Binder design review: a PhoD-like phosphatase domain

The target was the PhoD-like phosphatase metallophosphatase domain-containing protein from a Gammaproteobacteria bacterium.

Target sequence: MYFSENINLKDKKILILGLDTRYFRSPLVGEKRNYIATTDTSTTILGEEQWEWLESKFQKETNLIILVSSIQILATNHGFEKWSNFPHEKERLLSLIKESKKPVILVSGDRHKGAIYKQDNLYELTTSSLNKPLPGWLETIWKETDPLILGTMHYDMNYGVIRIESSGVISVELKGKEGEILQKASLKI

Starting minibinder sequence: MSEDERDEMLAEYMLNVFKEAMKKNGGGTVKMKDVKKEYAARIGNLPEELHELAYEVLYEIGQDNDDEGEVDEDIVKALEKILEEYRRRR

Here is the predicted structure of the unmutated complex.
């Protein structure tokens, strides 16, 4: 189920949009762990009804949009389910964000690990599962790479914090289980 | 099961999988299809509640390599160090 929530912070309007990337999604191309980008532009992630809803939400007067997707939006390299498996849908979303001229922060999960991704001025905060994190020793063997990862992938338990200051500074923080900052980014609205 | 017990079991399982796959295939490097074959042959050595997580760990170690992708003995050396550390703690 997709949803919207408004948060008012003094003179700032924050719009949280939760996407449903599961119910309406077309079949993936390939096999588990080896999904590839489709060339079939008739396929969808959101479905047209949800797209119309999302586009209408981007017309609202707001200072920041936090867009929540269970699957990753910016990630390009891994073989699991992601927006990059539907390039036309990913491009539609990125175009909507760009044309809105609004600050947007992307939030995702569905991976047993976490990182901040960056493309141009767009950040995506991906956090790990709280129930079944990957073994921390994996970091001594290999870290997943992606051209858009800011810093490195983190395998132990992690969580995200978005701090919104009255000055308009927004901090996006990926934190470890002891509260230490694993990766940080900031933007201004 | 504790998180350390879980992680140690996963490391030991993966070490055995990669070691045997390399041994059976001439050593040094091995294709992921042969690693996956040994993985499948040995999955019964791991409690069922760990099977999905073990699959994710194998994927991470394989770095999204397809069946023809190769891994080398550095993974075995790393896993041996990890297990040596667990043994020191006992």
């Amino acid at each position: 189920m997709y949803f919207s929530e408004n948060i008012n912070l003094k003179d700032k309007k924050i719009l949280i949009l939760g996407l449903d990337t599961r119910y309406f999604r077309s079949p993936l191309v390939g096999e588990k762990r080896n999904y590839i980008a489709t060339t079939d532009t008739s396929t969808t992630i959101l479905g047209e009804e949800q797209w119309e809803w999302l586009e209408s939400k981007f017309q609202k007067e707001t200072n920041l949009i936090i867009l929540v997707s269970s699957i990753q939006i910016l990630a390009t390299n891994h073989g699991f389910e992601k927006w990059s498996n539907f390039p036309h849908e990913k491009e539609r979303l990125l175009s909507l964000i760009k044309e809105s001229k609004k600050p947007v922060i992307l939030v995702s999960g569905d991976r047993h690990k976490g990182a901040i991704y960056k493309q141009d001025n767009l950040y995506e905060l991906t956090t790990s599962s709280l129930n079944k994190p990957l073994p921390g020793w994996l970091e001594t063997i290999w870290k997943e790479t992606d051209p858009l990862i800011l810093g490195t992938m983190h395998y132990d338990m992690n969580y995200g914090v978005i701090r919104i200051e009255s000055s308009g500074v927004i901090s996006v923080e990926l934190k470890g289980k002891e509260g230490e900052i694993l990766q940080k980014a900031s933007l201004k609205i | 099961m504790s998180e350390d017990e879980r992680d140690e079991m996963l490391a030991e399982y993966m070490l055995n999988v990669f070691k045997e796959a390399m041994k059976k295939n001439g050593g040094g490097t091995v294709k992921m299809k042969d690693v996956k074959k040994e993985y499948a042959a040995r999955i019964g050595n791991l409690p069922e509640e760990l099977h999905e997580l073990a699959y994710e760990v194998l994927y991470e170690i394989g770095q999204d390599n397809d069946d023809e992708g190769e891994v080398d003995e550095d993974i075995v050396k790393a896993l041996e160090k990890i297990l040596e550390e667990y043994r020191r703690r006992r």

All structures and binding outcomes described here were estimated by computation, and none was measured.

Following L10N+D64T, predicted affinity increased relative to the starting design. In the binder's first helix, L10 had only grazed target P135 and W137, whereas asparagine lay against W137 and hydrogen-bonded to it. In the third helix, D64 had no lasting contact, while threonine reached target E144. Removing a negative charge near that glutamate may have helped, though neither change was isolated. This design became the reference.

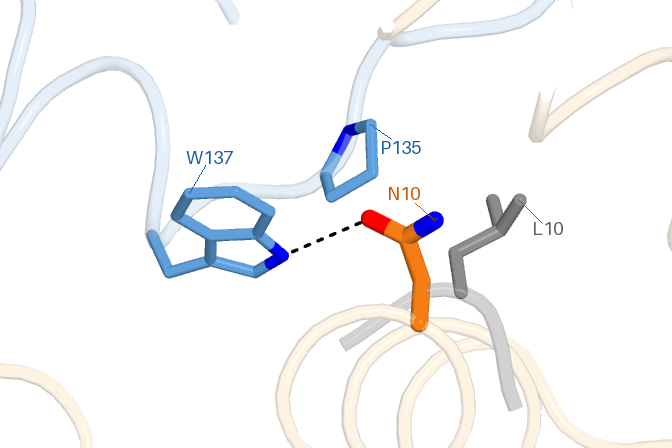
L10N beside target P135 and W137, with the old side chain gray, the new one orange and target residues blue. Only one of the repeated predictions is pictured each time, with dashes for its possible hydrogen bonds; the text follows the consensus of the predictions, so the two can differ.

The E56Q+V57M changes in the third helix sharply decreased predicted affinity, and no reliable complex was modelled. E56 had rested against target H112, and V57 against P135, W137 and L138. A longer methionine may not have fitted where the compact valine sat, but the lost charge at 56 could also have mattered.

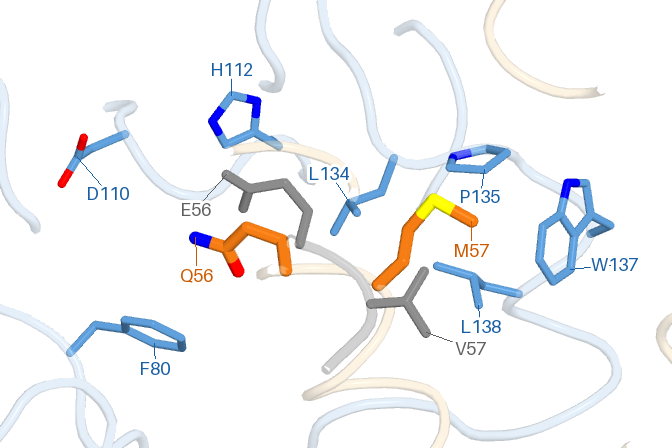
E56Q and V57M with target H112, P135, W137 and L138.

For E3A+Q63E, predicted affinity fell below that of the reference. Near the binder's N terminus, alanine gave up only a faint contact with target P133. Q63, in the third helix, had hydrogen-bonded to the backbone of target R33 and G79 and lain against H78, G79 and F80. Glutamate kept just the bond to G79. Its side chain cannot donate hydrogen bonds as glutamine's can, and a charge may have been poorly accommodated against this loop.

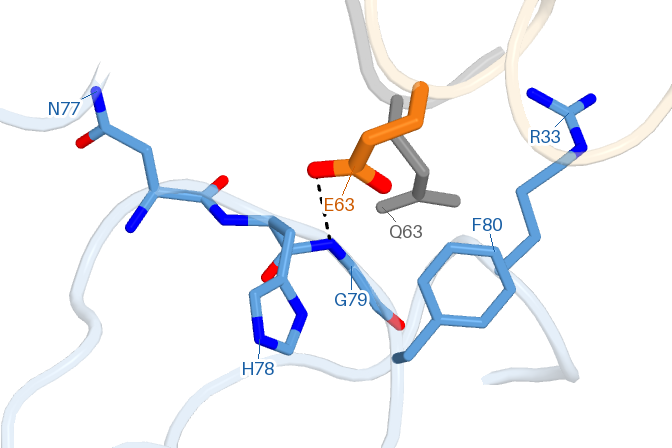
Q63E with target R33, H78, G79 and F80.

Next to the reference, N65V+A78K was predicted to bind better. In the loop after the binder's third helix, valine gave up the hydrogen bond from N65 to target W142 but stayed against that residue. In the fourth helix, lysine made fuller contact with target I141 than alanine had, and binder I61 also gained contact with target L138. Both new side chains offered more hydrocarbon to a nonpolar surface, a plausible reason for their joint gain. This design became the reference.

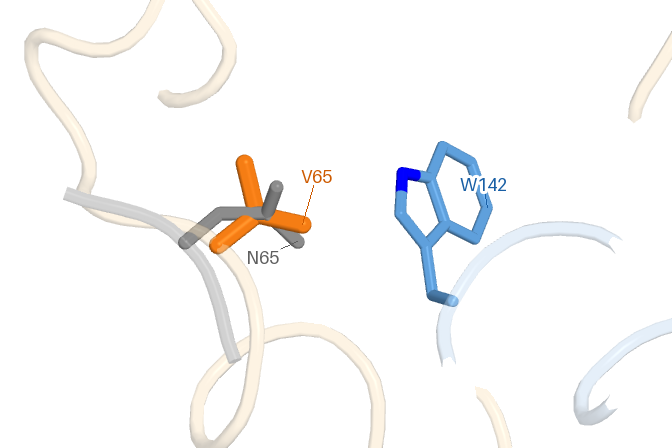
N65V beside target W142.

With D7N+I61R, binding was expected to be severely compromised, and no dependable bound structure emerged. D7, in the first helix, had lain against target P135, and I61, in the third, against L138 and W142. Placing a long, charged arginine among those hydrophobic side chains seemed the likelier problem, although the milder change at 7 was not tested separately.

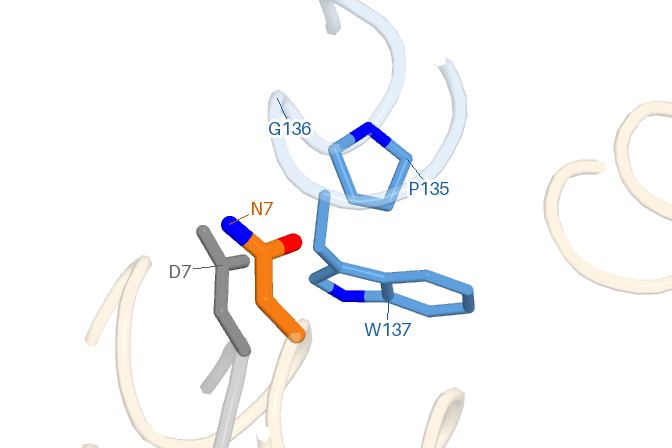
D7N near target P135, G136 and W137.

Predicted affinity decreased following E3P+L79A. E3 had been marginally in reach of target P133 and K177, and proline made no persistent contact. Binder L79, in the fourth helix, had covered target W137 and I141, while alanine only brushed I141. The loss of hydrophobic coverage offered the more direct explanation, though an effect of the proline could not be excluded.

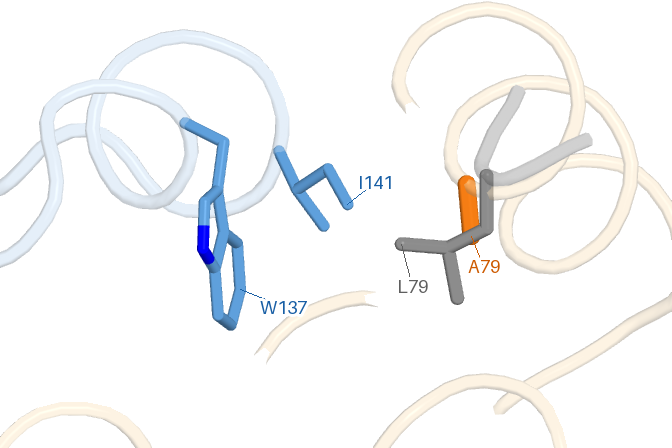
L79A with target W137 and I141.

The Y59F+E60K changes in the third helix greatly lowered predicted affinity and left the binder without a credible placement. Y59 had lain against target R33 and F80. E60 had formed salt bridges with target R111 and K113 and touched F80 and L134. Lysine would have turned that attraction into repulsion, which probably mattered more than removing the tyrosine hydroxyl.

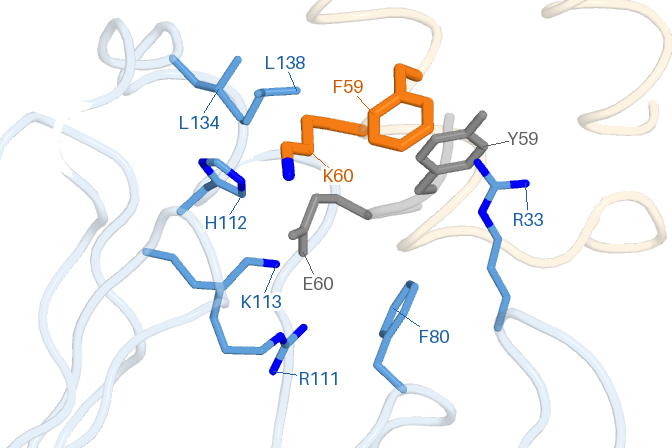
Y59F and E60K with target R33, F80, R111 and K113.

For Q63E+T64N, predicted affinity was far below that of the reference. Glutamate at 63 lost the hydrogen bonds to the backbone of target R33 and G79, retaining contact with F80. Position 64 shifted from target E144 to W142. Nearby, binder E60 lost its salt bridge to R111, and I61 lost contact with L138. Both designs containing Q63E had now fared worse, suggesting that an acid there unsettled this part of the interface.

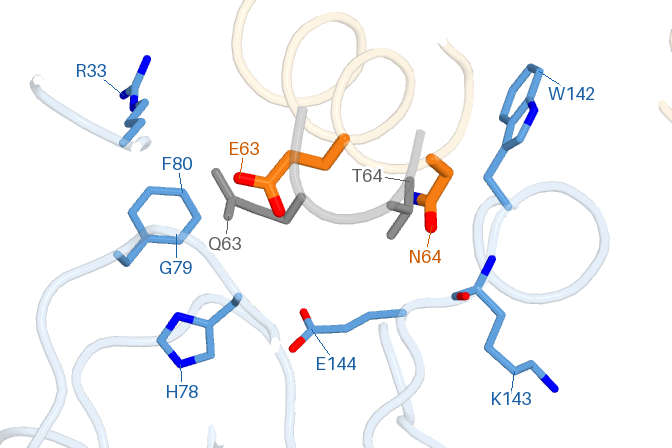
Q63E and T64N with target R33, G79, F80, W142 and E144.

Compared with the reference, G62E+Q63G was predicted to bind far better. Binder G62 had made no stable contact, whereas glutamate lay along target R33 and formed a salt bridge with it. Glycine at 63 surrendered the glutamine's side-chain contacts, and its own backbone hydrogen-bonded to the backbone of target G79. The pair may have worked together, with the acid engaging the arginine and the glycine letting the third helix approach the target loop closely. This design became the reference.

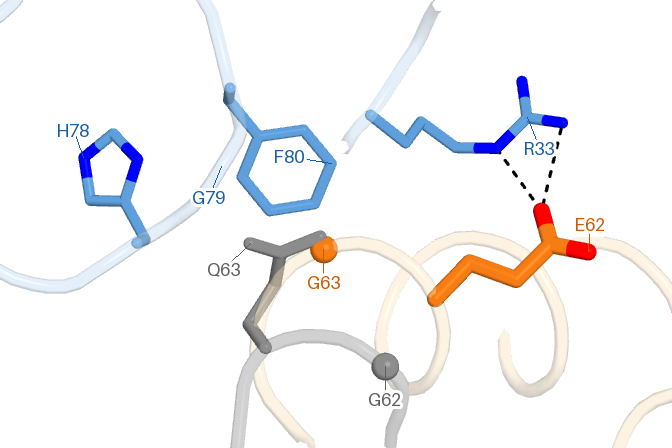
G62E and Q63G with target R33, H78, G79 and F80.

With N45D+D66P, binding was expected to be essentially untouched. Position 45, in the binder's second helix, and position 66, in the loop after the third, had no sustained contact with the target before or after. The reference was kept.

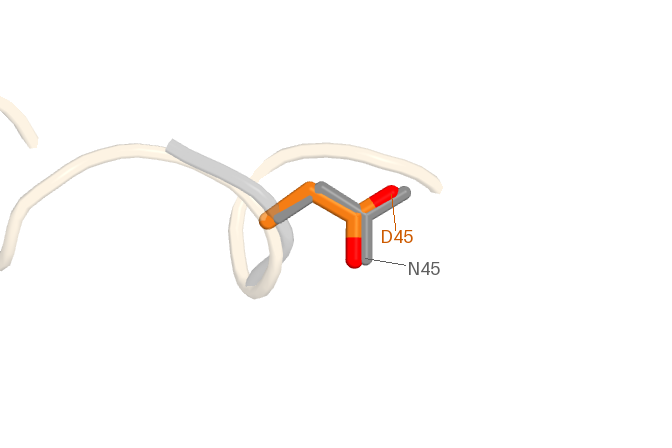
N45D, with no target residue close enough to be drawn.

Predicted affinity dropped steeply following N10W+A11K in the first helix. Both new residues still touched target W137, but the hydrogen bond from position 10 disappeared. Binder D7 lost contact with target P135, and V57 with both P135 and W137. The two larger side chains probably crowded the tryptophan and pushed neighboring binder residues away.

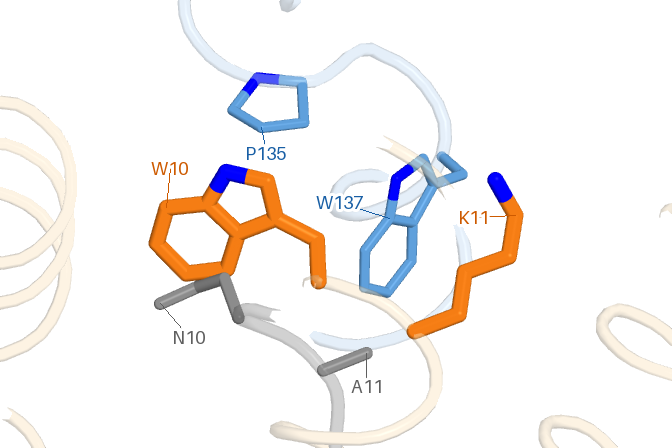
N10W and A11K with target P135 and W137.

The E56D+I82V changes did not appreciably alter predicted affinity, and neither was kept. Aspartate at 56 skimmed target H112 and L134, much as glutamate did in this reference. In the fourth helix, valine at 82 stayed against target W137 and T140 but no longer reached I141. Both changes shortened a side chain while preserving its character, which may explain the tolerance.

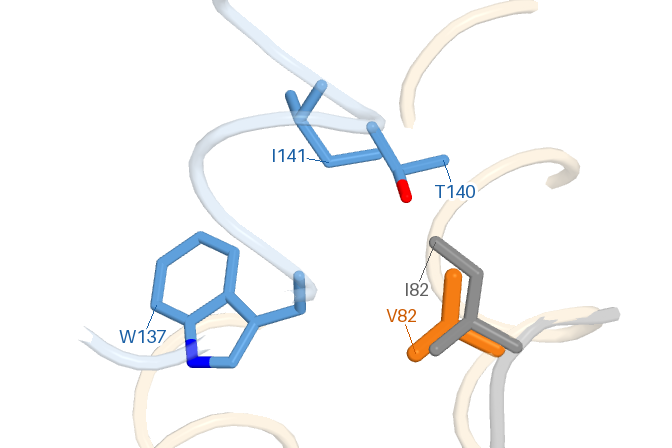
I82V with target W137, T140 and I141.

For E3L+I82V, predicted affinity roughly matched the reference, which stayed in place. Leucine at 3 made firmer contact with target P133, and valine at 82 again lost I141 while keeping W137 and T140. Taken with the previous design, this suggested that either branched hydrophobic residue served at 82, and that extra contact at 3 added little.

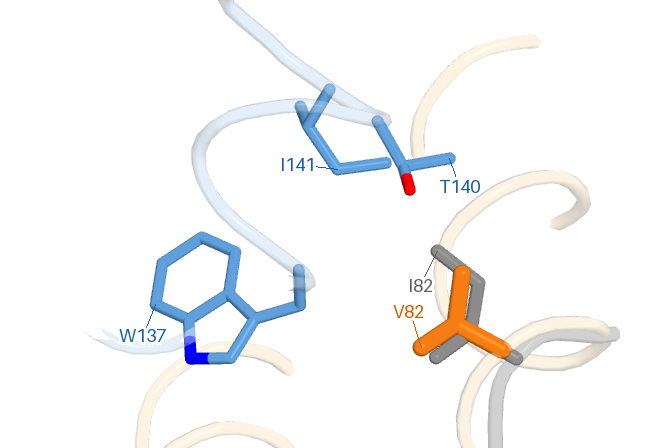
I82V beside target W137, T140 and I141.

Next to the reference, V57Y+E60K was predicted to bind far worse, with no trustworthy model of the complex. Tyrosine put a large ring where valine had fitted against target P135 and W137, and lysine again removed the acid paired with target R111 and K113. Either could have been enough, since crowding and charge repulsion were both plausible.

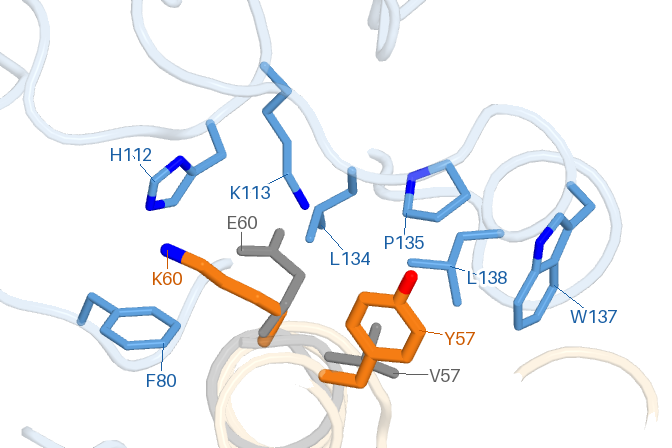
V57Y and E60K with target K113, L134, P135 and W137.

With N10L+I75Q, binding was expected to stay about the same, so the reference was retained. Restoring leucine at 10 removed the hydrogen bond to target W137 and left only glancing contact with it and P135, while the backbone of binder D7 gained a hydrogen bond to W137. Position 75, in the fourth helix, remained at the fringe of target I141. The bond from N10 therefore appeared dispensable in this setting, a caution against crediting it alone for the first design's gain.

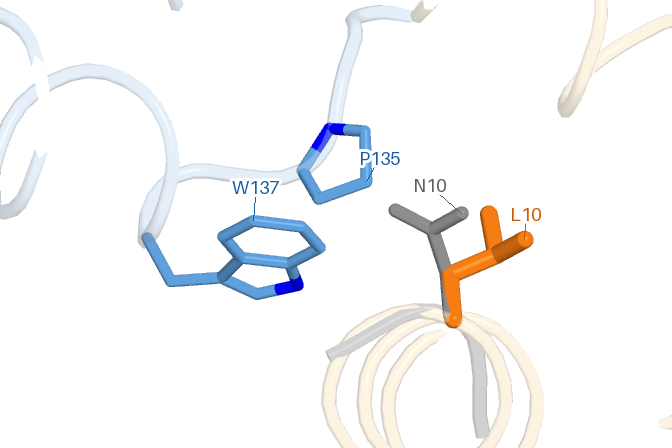
N10L with target P135 and W137.

Predicted affinity decreased greatly following V57H+Y59F. Histidine at 57 kept contact with target P135 but lost W137. Phenylalanine at 59 touched target K32 and F80 in addition to R33. Binder D7 and L53 both lost P135, and N10 lost its hydrogen bond to W137. Every larger replacement for V57 had accompanied a large loss, consistent with a tight site, although Y59F had also appeared only in much poorer designs.

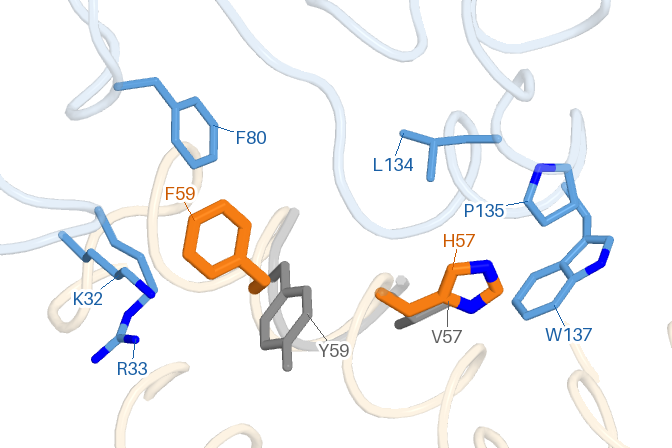
V57H and Y59F with target K32, R33, F80, P135 and W137.

The E3I+I61Y changes greatly reduced predicted affinity. Isoleucine at 3 lost the faint contact with target P133. Tyrosine at 61 still touched target W142 but no longer L138, and binder F18 and M32 both lost contact with W142. The larger ring probably disrupted the hydrophobic cluster around that tryptophan. As with the earlier arginine, a longer side chain seemed a poor substitute for I61.

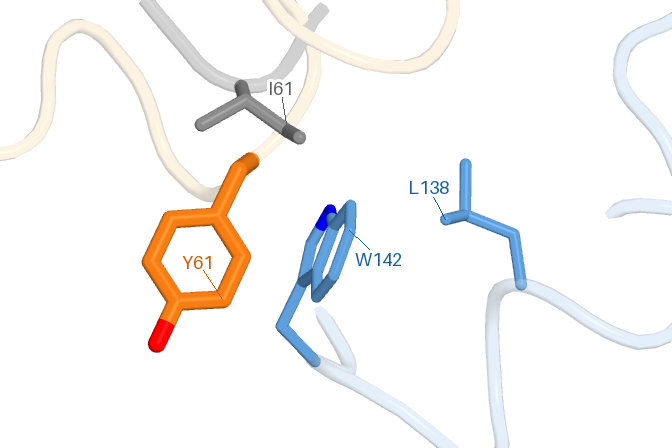
I61Y with target L138 and W142.

For F18A+G63Q, predicted affinity was lower than that of the reference. Alanine in the first helix lost the contact F18 had made with target W142, and binder I61 lost W142 as well. Glutamine at 63 kept the backbone bond to target G79, added hydrogen bonds to the backbone of R33 and N34, and lay against those residues and F80. These additions did not save the design. Uncovering W142 was a plausible cause, but the separate effect of G63Q remained unknown.

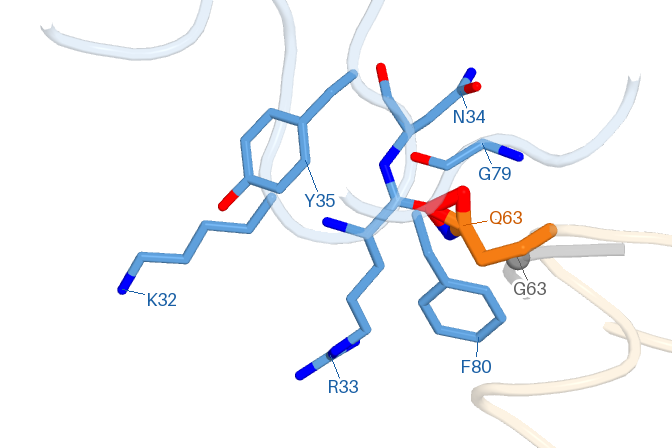
G63Q with target R33, N34, G79 and F80.

The best design overall carried L10N+G62E+Q63G+D64T+N65V+A78K. It was predicted to bind far better than the starting design, and its interface was modelled with confidence.

Final minibinder sequence: MSEDERDEMNAEYMLNVFKEAMKKNGGGTVKMKDVKKEYAARIGNLPEELHELAYEVLYEIEGTVDDEGEVDEDIVKKLEKILEEYRRRR

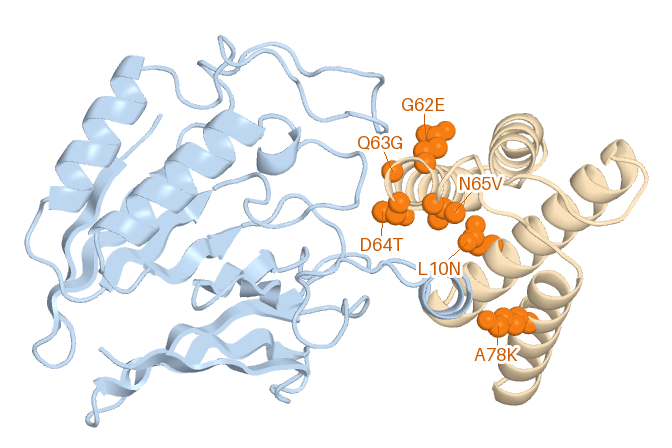
The final complex, with the target pale blue, the binder pale orange and side chains that differ from the start shown as orange spheres.

The predictions favored close hydrophobic coverage of the target stretch from P135 to W142. Binder A11, M14, V57, L79 and I82 surrounded target W137, while M14, F18, M32, I61 and V65 covered W142, and K78 and I82 met I141. The preferred side chains were small at 11, compact and branched at 57 and 61, and substantial and nonpolar at 18 and 79. Asparagine or leucine served at 10, and isoleucine or valine at 82.

Beside that surface, the predictions favored acids placed to meet the target's basic residues: binder E60 against R111 and K113, and E62 against R33, with glycine at 63 bonding to the backbone of target G79. Binder E52 also paired with target K132, though it was never varied, and tyrosine remained the safer choice at 59. Positions 45, 66 and 75 appeared tolerant, and 3 offered little.

The predictions argued against lysine at 60, glutamate at 63, bulky residues at 10 and 11 together, longer side chains at 57 or 61, and alanine at 18 or 79. Because every design changed two residues, these single-position preferences remained inferences.